Mutating a nanobody against a Streptomyces lincolnensis protein

Our target is the uncharacterized 17.2 kDa protein from the melC2-rnhH intergenic region of Streptomyces lincolnensis: MSKVEESIEVGVPVHTAYNQWTQFETFPQFMSGVERIEQRTDTLTHWVTSVNGVHKEFDAEITEQIPDERVAWTTVGGEAEQAGVVTFHRLDDDHTKVMLQMDFHPDSVTEKVGDKLGFVKRQTKGDLERFKKFIEERGQETGGWRGAVI

Our starting binder is a nanobody of 120 residues: EVQVVESGGGLVQPGGSLRLSCAASGFTDGDYMPFMGWYRQAPGNQHERVAIIFRGGRTAYPDSVKGRFTISRDNAKNTGYLQMNSLKSEDTAVYYCAALRFGEFLEKYWGQGTQVTVSS

A model of the two together, with the target as the first chain:
Amino acid sequence: MSKVEESIEVGVPVHTAYNQWTQFETFPQFMSGVERIEQRTDTLTHWVTSVNGVHKEFDAEITEQIPDERVAWTTVGGEAEQAGVVTFHRLDDDHTKVMLQMDFHPDSVTEKVGDKLGFVKRQTKGDLERFKKFIEERGQETGGWRGAVI
Amino acid sequence: EVQVVESGGGLVQPGGSLRLSCAASGFTDGDYMPFMGWYRQAPGNQHERVAIIFRGGRTAYPDSVKGRFTISRDNAKNTGYLQMNSLKSEDTAVYYCAALRFGEFLEKYWGQGTQVTVSS
Repeated sequence: MSKVEESIEVGVPVHTAYNQWTQFETFPQFMSGVERIEQRTDTLTHWVTSVNGVHKEFDAEITEQIPDERVAWTTVGGEAEQAGVVTFHRLDDDHTKVMLQMDFHPDSVTEKVGDKLGFVKRQTKGDLERFKKFIEERGQETGGWRGAVI
Repeated sequence: EVQVVESGGGLVQPGGSLRLSCAASGFTDGDYMPFMGWYRQAPGNQHERVAIIFRGGRTAYPDSVKGRFTISRDNAKNTGYLQMNSLKSEDTAVYYCAALRFGEFLEKYWGQGTQVTVSS
């Protein structure tokens, strides 16, 4: 069981950061390992990723989505086994702390625990830094879904 | 230690019914289970989503089982159930329970699976 936790402060209101994270099909714009995401239902997404030369496709289910608080998911079929949660913490009217936790199982054939953990940590932090740049340069989200999945 | 254990599988004739149970144990105070799901795998296939239920009671089903299967959960016992009615030979598979635990960390657990066989 391998766990990663990374966080970053972003200079936008909490609703802006949260709303952008509900726009799953835009993730390729700031997540380096994501080629595309197709939203198939309100809670089911299909992911195409390419990380460290390894191409994977998998389905993920949104397991919790609470406005301005968190979005959580887990894989439910395909080539990856992982779960994640992103949480949003209001610092003030114009600043938000975004925290991402990932629980993943390295593939015994293609993934080795020690080196893979360090790589995933750096990639996760890099993705958060790209998100920060993306949302701060825009100043507003591309859209938002304010419903709850509980 | 956290465990997820399925039960209730077996052999049944077409048109029959089975009730599967998924018991999750080993949670500490303050932990909760935002998600529980039933999945099935026939030989040579990937896992297929069969039913999911969220902590708030919302459910989802694929068209292949909608109207025949009902998922429910008892949050106090961290136990989920799958009522399977009007079973067909196509429902033959190993059925797996997946549970998501959230506390300090989010963690996913799978059961070992329970065989459901529907045959004449």

The site lies mostly on the target's beta strands. It offers acidic residues such as Glu61, Glu64, Glu81 and Asp103, basic Lys3 and Arg70, and an uncharged surface that includes Thr63, Thr74, Val76, Gly84 and Val85. The nanobody meets it with all three binding loops, CDR1 to CDR3, and part of its framework. Residues are numbered sequentially along each chain, with no antibody scheme.

Every structure and binding effect here is computed, and none is measured. Each step mutates the running best, initially the starting design, and is compared with it.

1. We begin with G56V, which scores below the starting design. The binder's Gly56, in CDR2, only grazes the target's Ile150, and with valine there the nanobody has no reliable placement. The loop may need glycine's small size or backbone freedom, but so faint a contact cannot tell us.

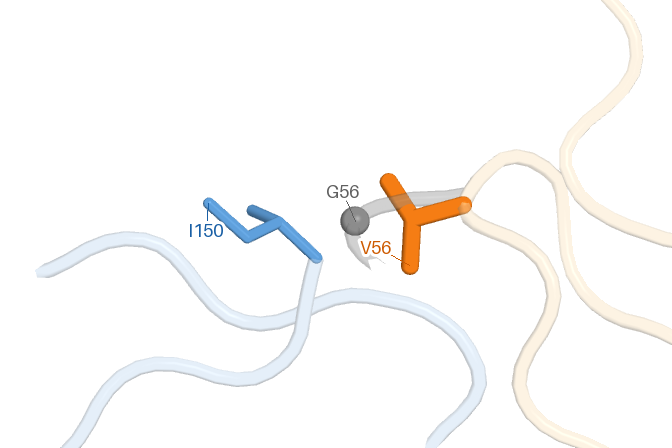
G56V beside the target's Ile150, with the old side chain in gray, the new in orange and the target in blue. Dashes in these pictures mark polar contacts in a single prediction; only those that persist from model to model count as bonds in the text.

2. Y32R/F35Q/K108R is a poorer predicted binder. In the starting CDR1, Tyr32 hydrogen-bonds to the target's Glu64 and Arg70, and Phe35 rests on its Thr63 and Thr74. In CDR3, Lys108 forms a salt bridge with the target's Glu81 and hydrogen-bonds to its Thr74 and the backbone of Thr75. The mutant's position is uncertain, and we cannot say which mutation is responsible.

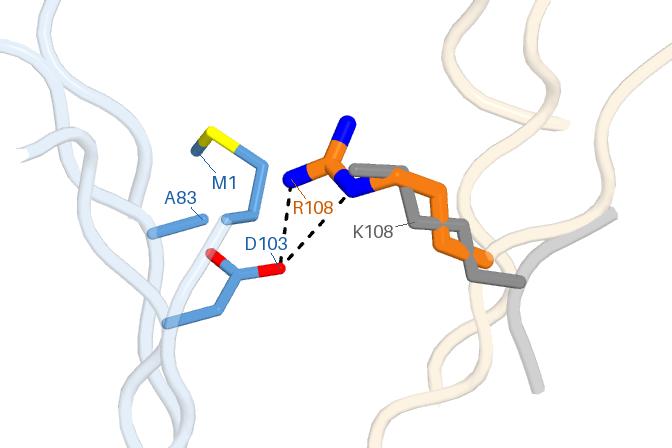
K108R near the target's Met1, Ala83 and Asp103, with the old binder laid onto the new pose.

3. A60Y/E107S is predicted to destabilize the complex. Ala60 in CDR2 has no steady partner, whereas Glu107 in CDR3 forms a salt bridge with the target's Lys3. Serine cannot supply that charge, a plausible cost, although the tyrosine may also contribute and no dependable structure emerges.

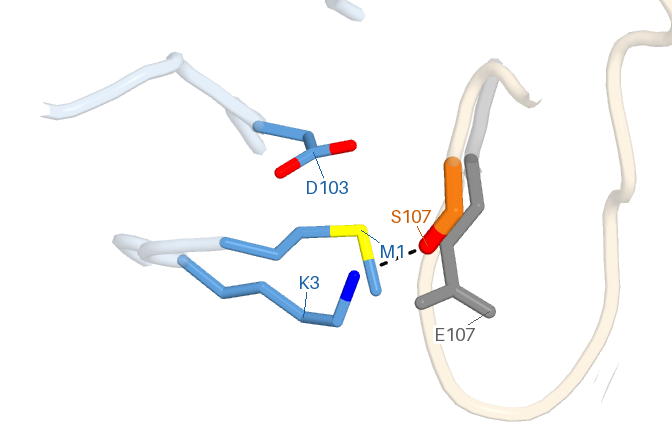
E107S with the target's Met1, Lys3 and Asp103.

4. Next comes M33I/F35A/G56S, scoring below the start. The binder's Met33, in CDR1, makes no lasting contact, and its Gly56 hardly any. Alanine at 35 removes the ring that covers the target's Thr63 and Thr74. Lost packing or a stiffer CDR2 could each matter, but the model is too uncertain to decide.

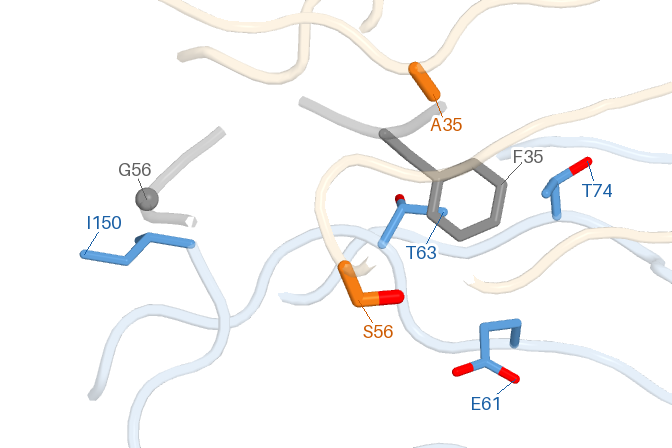
F35A and G56S with the target's Glu61, Thr63, Thr74 and Ile150.

5. E107Y alone gives a poorer predicted binder. A neutral ring replaces the carboxylate paired with the target's Lys3, and the nanobody no longer docks convincingly. Together with step 3, this suggests that the starting arrangement relies on that charge pair.

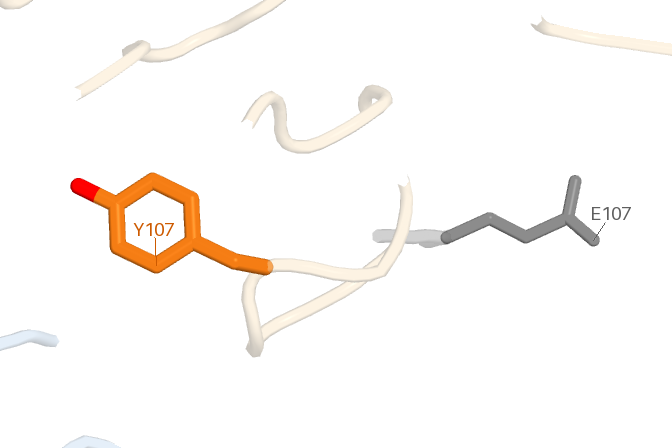
E107Y, with the old binder laid onto the new pose and no target residue near enough to draw.

6. Y32K/R55A/R58V scores below the starting design. Lysine replaces the binder's ring beside the target's Glu64 and Arg70. CDR2 loses Arg55, which has no regular contact, and Arg58, which leans on the target's Thr43. Removing positive charge may be unhelpful at this acidic site, though we have no trustworthy complex to check.

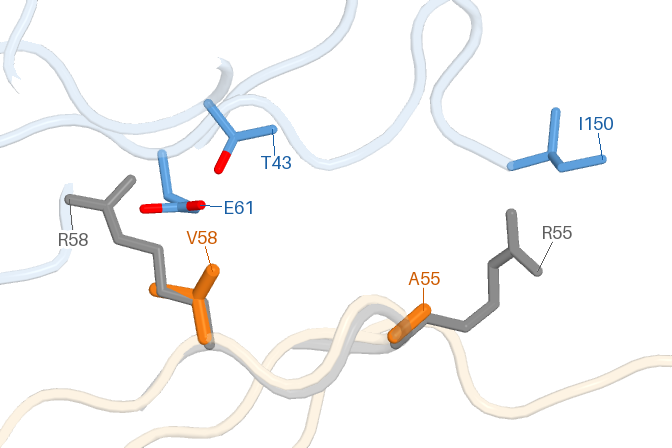
R58V and R55A near the target's Thr43, Glu61 and Ile150, with the old binder laid onto the new pose.

7. Y32R/P34L is a better predicted binder and becomes the running best. In CDR1, Arg32 trades tyrosine's hydrogen bonds for a salt bridge with the target's Glu64, despite lying near its positive Arg70. The binder's Leu34 packs against that glutamate, where proline only brushed the target's Thr63. The nanobody shifts, bringing framework Tyr39 and Arg49 to the target's Glu81 and giving up some CDR3 packing. Y32R also appeared in step 2, so its companions seem to matter, and neither mutation gets sole credit.

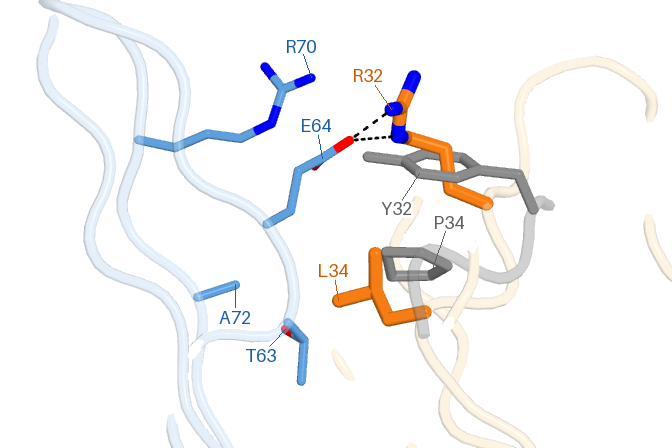
Y32R and P34L with the target's Thr63, Glu64, Arg70 and Ala72.

8. F105Y scores far below the new running best. Phe105, in CDR3, now lies against the target's Glu5, and adding just a hydroxyl leaves the complex poorly defined. Perhaps a polar group is hard to accommodate here, but the contacts do not explain so large a loss.

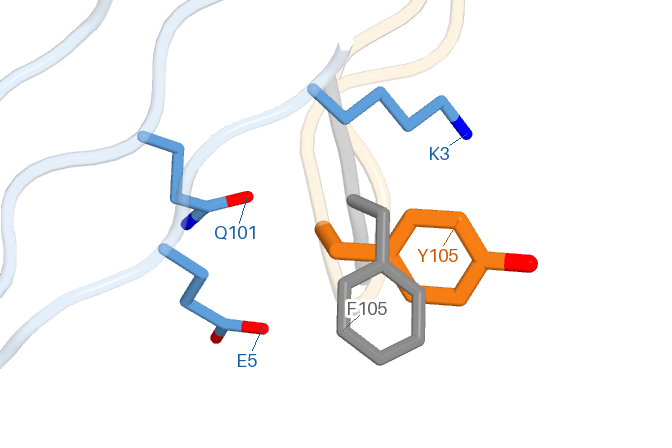
F105Y with the target's Lys3, Glu5 and Gln101.

9. R32H/L106Q is predicted to destabilize the complex severely. Leu106, in CDR3, nestles against the target's Gly84, Val85, Gln101 and Met102. Glutamine would put a polar amide on that largely nonpolar patch, while a mostly neutral histidine at 32 would weaken the pairing with the target's Glu64. Both are inferences, since the mutant finds no clear placement.

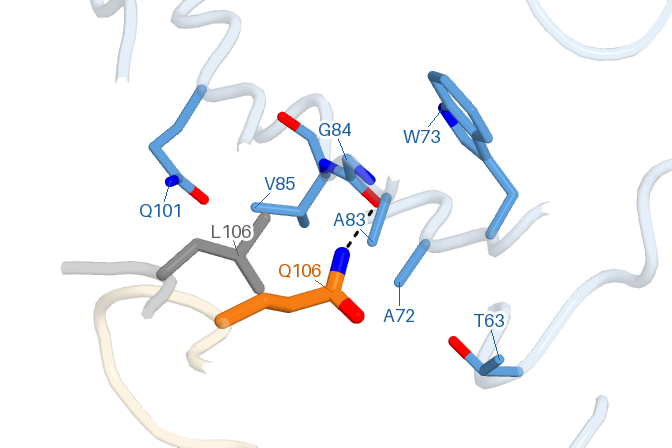
L106Q with the target's Thr63, Ala72, Trp73, Ala83, Gly84, Val85 and Gln101.

10. With F54N/F105T we get a much poorer predicted binder. Phe54, in CDR2, spreads over the target's Glu61, Thr63, Thr74 and Val76, while the binder's Phe105 meets the target's Glu5. Small polar side chains replace both rings, probably sacrificing hydrophobic packing, and the resulting model is unreliable.

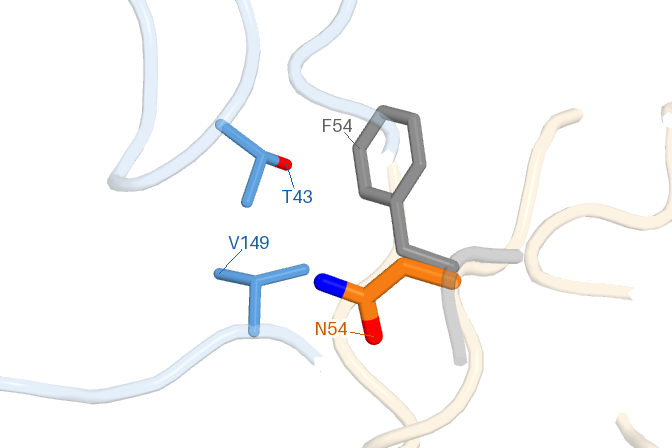
F54N near the target's Thr43 and Val149, with the old binder laid onto the new pose.

11. F54L scores far above the running best and is carried forward. The binder's Leu54 keeps contact with the target's Glu61 and Thr63 but lets go of Thr74 and Val76. Elsewhere, the binder's Lys108 gains a salt bridge to the target's Asp103, and its Arg58 loses a hydrogen bond to the backbone of the target's Ile62. This gain belongs to a single mutation. Leucine may preserve the useful hydrophobic contact while letting the rest of the nanobody settle more comfortably.

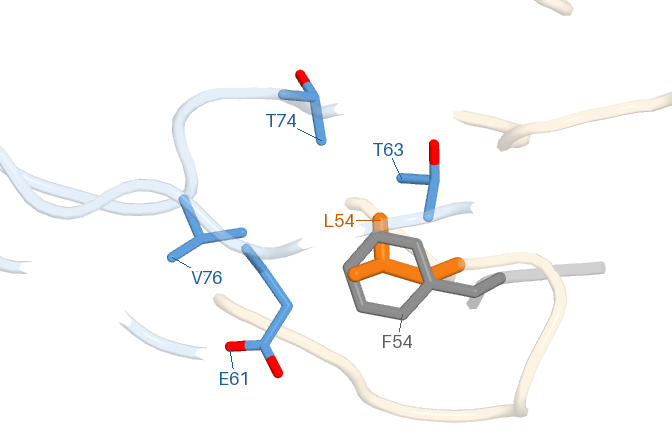
F54L with the target's Glu61, Thr63, Thr74 and Val76.

12. R58D/L106F is a far poorer predicted binder. The binder's Arg58 now forms a salt bridge with the target's Glu61, so aspartate would turn attraction into repulsion. Phenylalanine keeps position 106 hydrophobic, but may fit badly where leucine sits with its backbone hydrogen-bonded to the target's Lys3 and Gln101. No credible structure separates these possibilities.

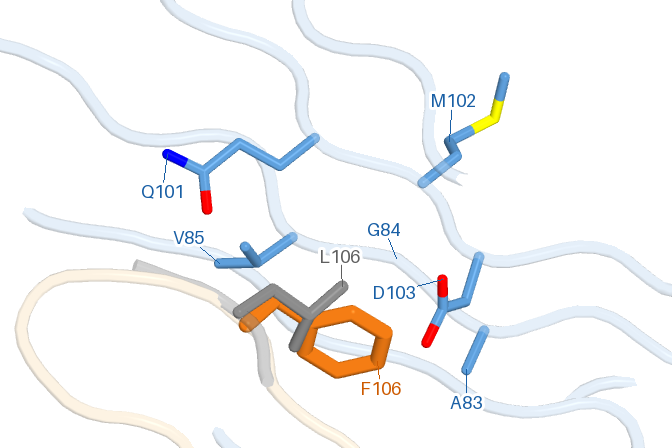
L106F with the target's Ala83, Gly84, Val85, Gln101, Met102 and Asp103.

13. R32D/L106W scores far below the running best. By now the binder's Arg32 has no salt bridge and still lies near the target's Arg70, so an acid might seem suitable. Yet the pair cannot be docked with any certainty. Tryptophan may be too bulky for leucine's place over the target's Gly84 and Val85, and the effect of aspartate alone remains unknown.

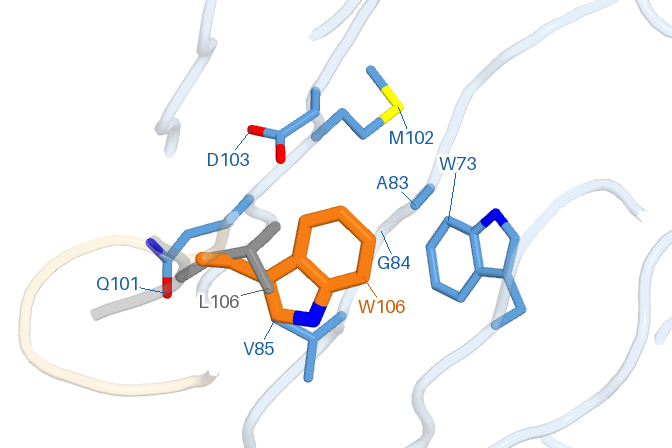
L106W with the target's Trp73, Ala83, Gly84, Val85, Gln101, Met102 and Asp103.

14. A60Y/F105V/K108R is predicted to stabilize the complex, and all three mutations are kept. The binder's Tyr60 retains the contact that alanine now makes with the target's Val76, and adds packing and a hydrogen bond to Glu61. Its Val105, like the phenylalanine it replaces, only skims the target. Its Arg108 keeps the salt bridge to the target's Asp103, loses the one to Glu81 and reaches Met1. Elsewhere in CDR3, Leu100 meets the target's Asp103, and the Glu104 backbone hydrogen-bonds to the target's Gln101. K108R and A60Y belonged to losing combinations in steps 2 and 3, so a failed combination need not rule out its parts.

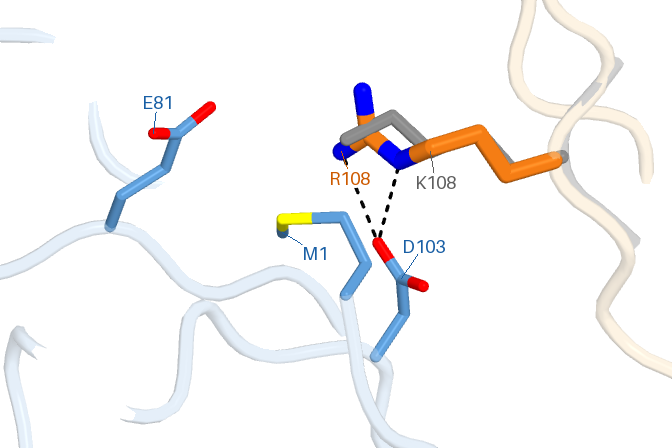
K108R with the target's Met1, Glu81 and Asp103.

15. R108H yields a poorer predicted binder. Histidine still touches the target's Asp103, but a hydrogen bond replaces the salt bridge, and the contact with Met1 goes. Framework Gln46 also switches from the target's Asp107 to the target's Ser108. The likely lesson is that a long, positive side chain serves better opposite Asp103.

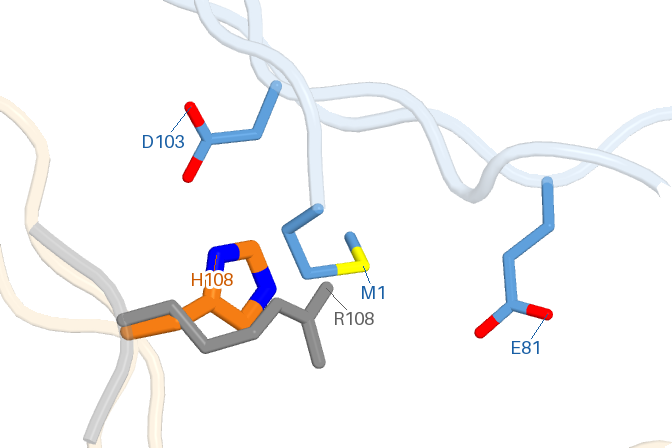
R108H with the target's Met1, Glu81 and Asp103.

16. F35V/R55K scores about level with the running best, which stays in place. Valine at 35 still rests on the target's Thr74. Lysine at 55 preserves the salt bridge that arginine now makes with the target's Glu64, while packing against Ile150 instead. Each replacement keeps the essential chemistry, which may be why the pair is tolerated.

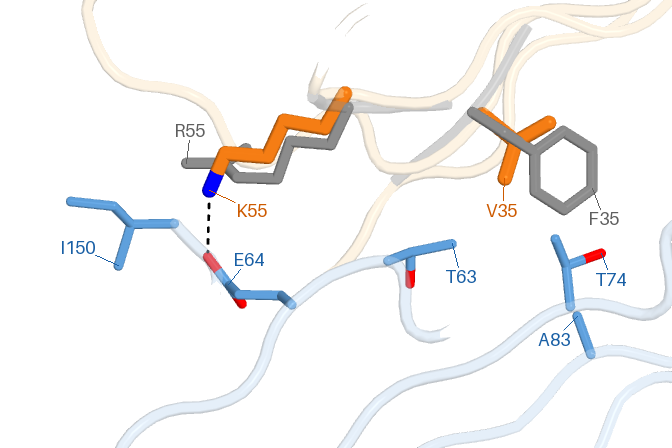
R55K and F35V with the target's Thr63, Glu64, Thr74, Ala83 and Ile150.

17. I52H/R58N/L106Y is predicted to destabilize the complex greatly. In CDR2, His52 reaches the target's Glu61, where isoleucine made only glancing contacts, but Asn58 gives up arginine's links to the target's Thr43 and Glu61. The binder's Tyr106 moves toward the target's Thr63, Ala72 and Trp73, losing the backbone hydrogen bonds to Lys3 and Gln101, and the whole nanobody shifts. The new contacts apparently cannot replace the old anchors.

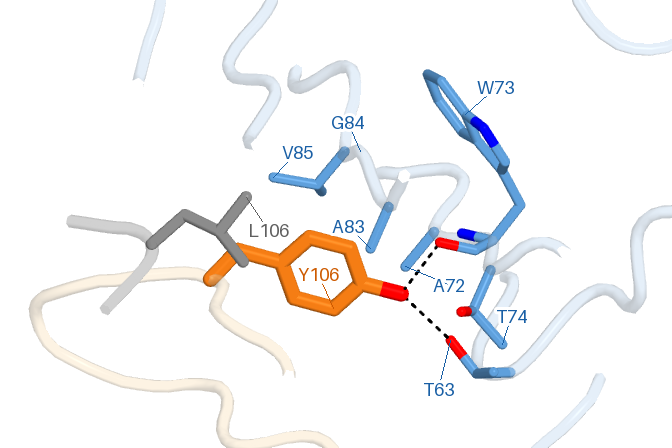
L106Y with the target's Thr63, Ala72, Trp73, Thr74, Ala83, Gly84 and Val85.

18. L34S/R55Y/E104Y makes a much poorer predicted binder. The binder's Ser34 exchanges leucine's packing against the target's Ala72 for a hydrogen bond to Glu64, while its Tyr55 loses the salt bridge to that glutamate. In CDR3, Tyr104 keeps the backbone bond to the target's Gln101 and reaches Glu69, Arg70, Thr87 and His89. The nanobody moves, and the lost charge pair and packing may outweigh these additions.

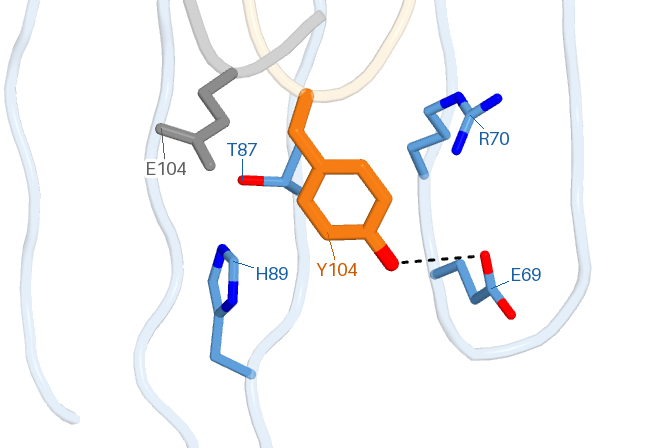
E104Y with the target's Glu69, Arg70, Thr87 and His89.

19. G56Y/V105L/R108E scores below the running best. Where glycine made almost no contact, the binder's Tyr56 hydrogen-bonds to the target's Glu61 and the backbone of Ile62. Its Leu105 stays peripheral, and its Glu108 sets a negative charge beside the target's Asp103. Repulsion there would agree with step 15, although no replacement of the binder's Gly56 has fared well either.

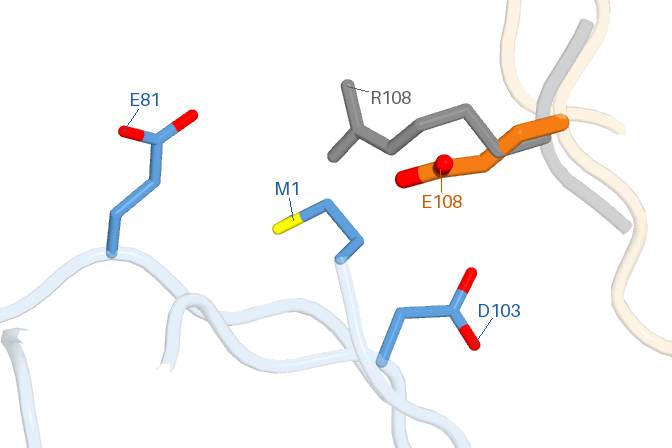
R108E with the target's Met1, Glu81 and Asp103.

The best design overall comes from step 14, carries Y32R/P34L/F54L/A60Y/F105V/K108R, and is a far better predicted binder than the start, with a confidently modelled interface: EVQVVESGGGLVQPGGSLRLSCAASGFTDGDRMLFMGWYRQAPGNQHERVAIILRGGRTYYPDSVKGRFTISRDNAKNTGYLQMNSLKSEDTAVYYCAALRFGEVLERYWGQGTQVTVSS

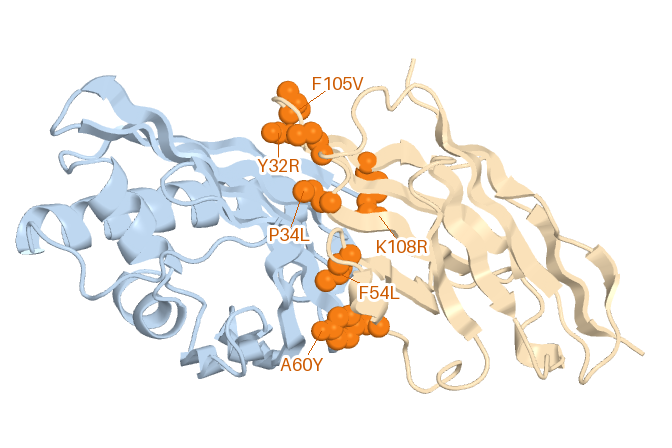
The whole final complex, with the target pale blue, the binder pale orange and the side chains that differ from the start as orange spheres.

So what does this target want from a binder? The predictions favor leucines on its uncharged surface. The clearest case is binder position 54, where leucine beats phenylalanine beside the target's Thr63. The binder's Leu106 covers the target's Gly84, Val85 and Met102, with backbone bonds to Lys3 and Gln101. Further packing comes from binder Leu34 on target Ala72, phenylalanine or valine at 35 on target Thr74, and binder Phe102 on target Arg70, Val85 and Thr87.

Around that packing, they favor positive side chains facing the target's acids: arginine at 108 for Asp103, arginine at 58 for Glu61, and arginine or lysine at 55 for Glu64. The binder's Tyr60 and Tyr39 combine packing with hydrogen bonds to the target's Glu61 and Glu81, respectively.

They disfavor removing or reversing those charges, replacing the binder's Gly56, placing a hydroxyl-bearing residue at 105, or putting an aromatic or polar residue at 106. The evidence at 55, 58 and 106 comes only from combined mutations, so those preferences are less certain than leucine over phenylalanine at 54 and arginine over histidine at 108.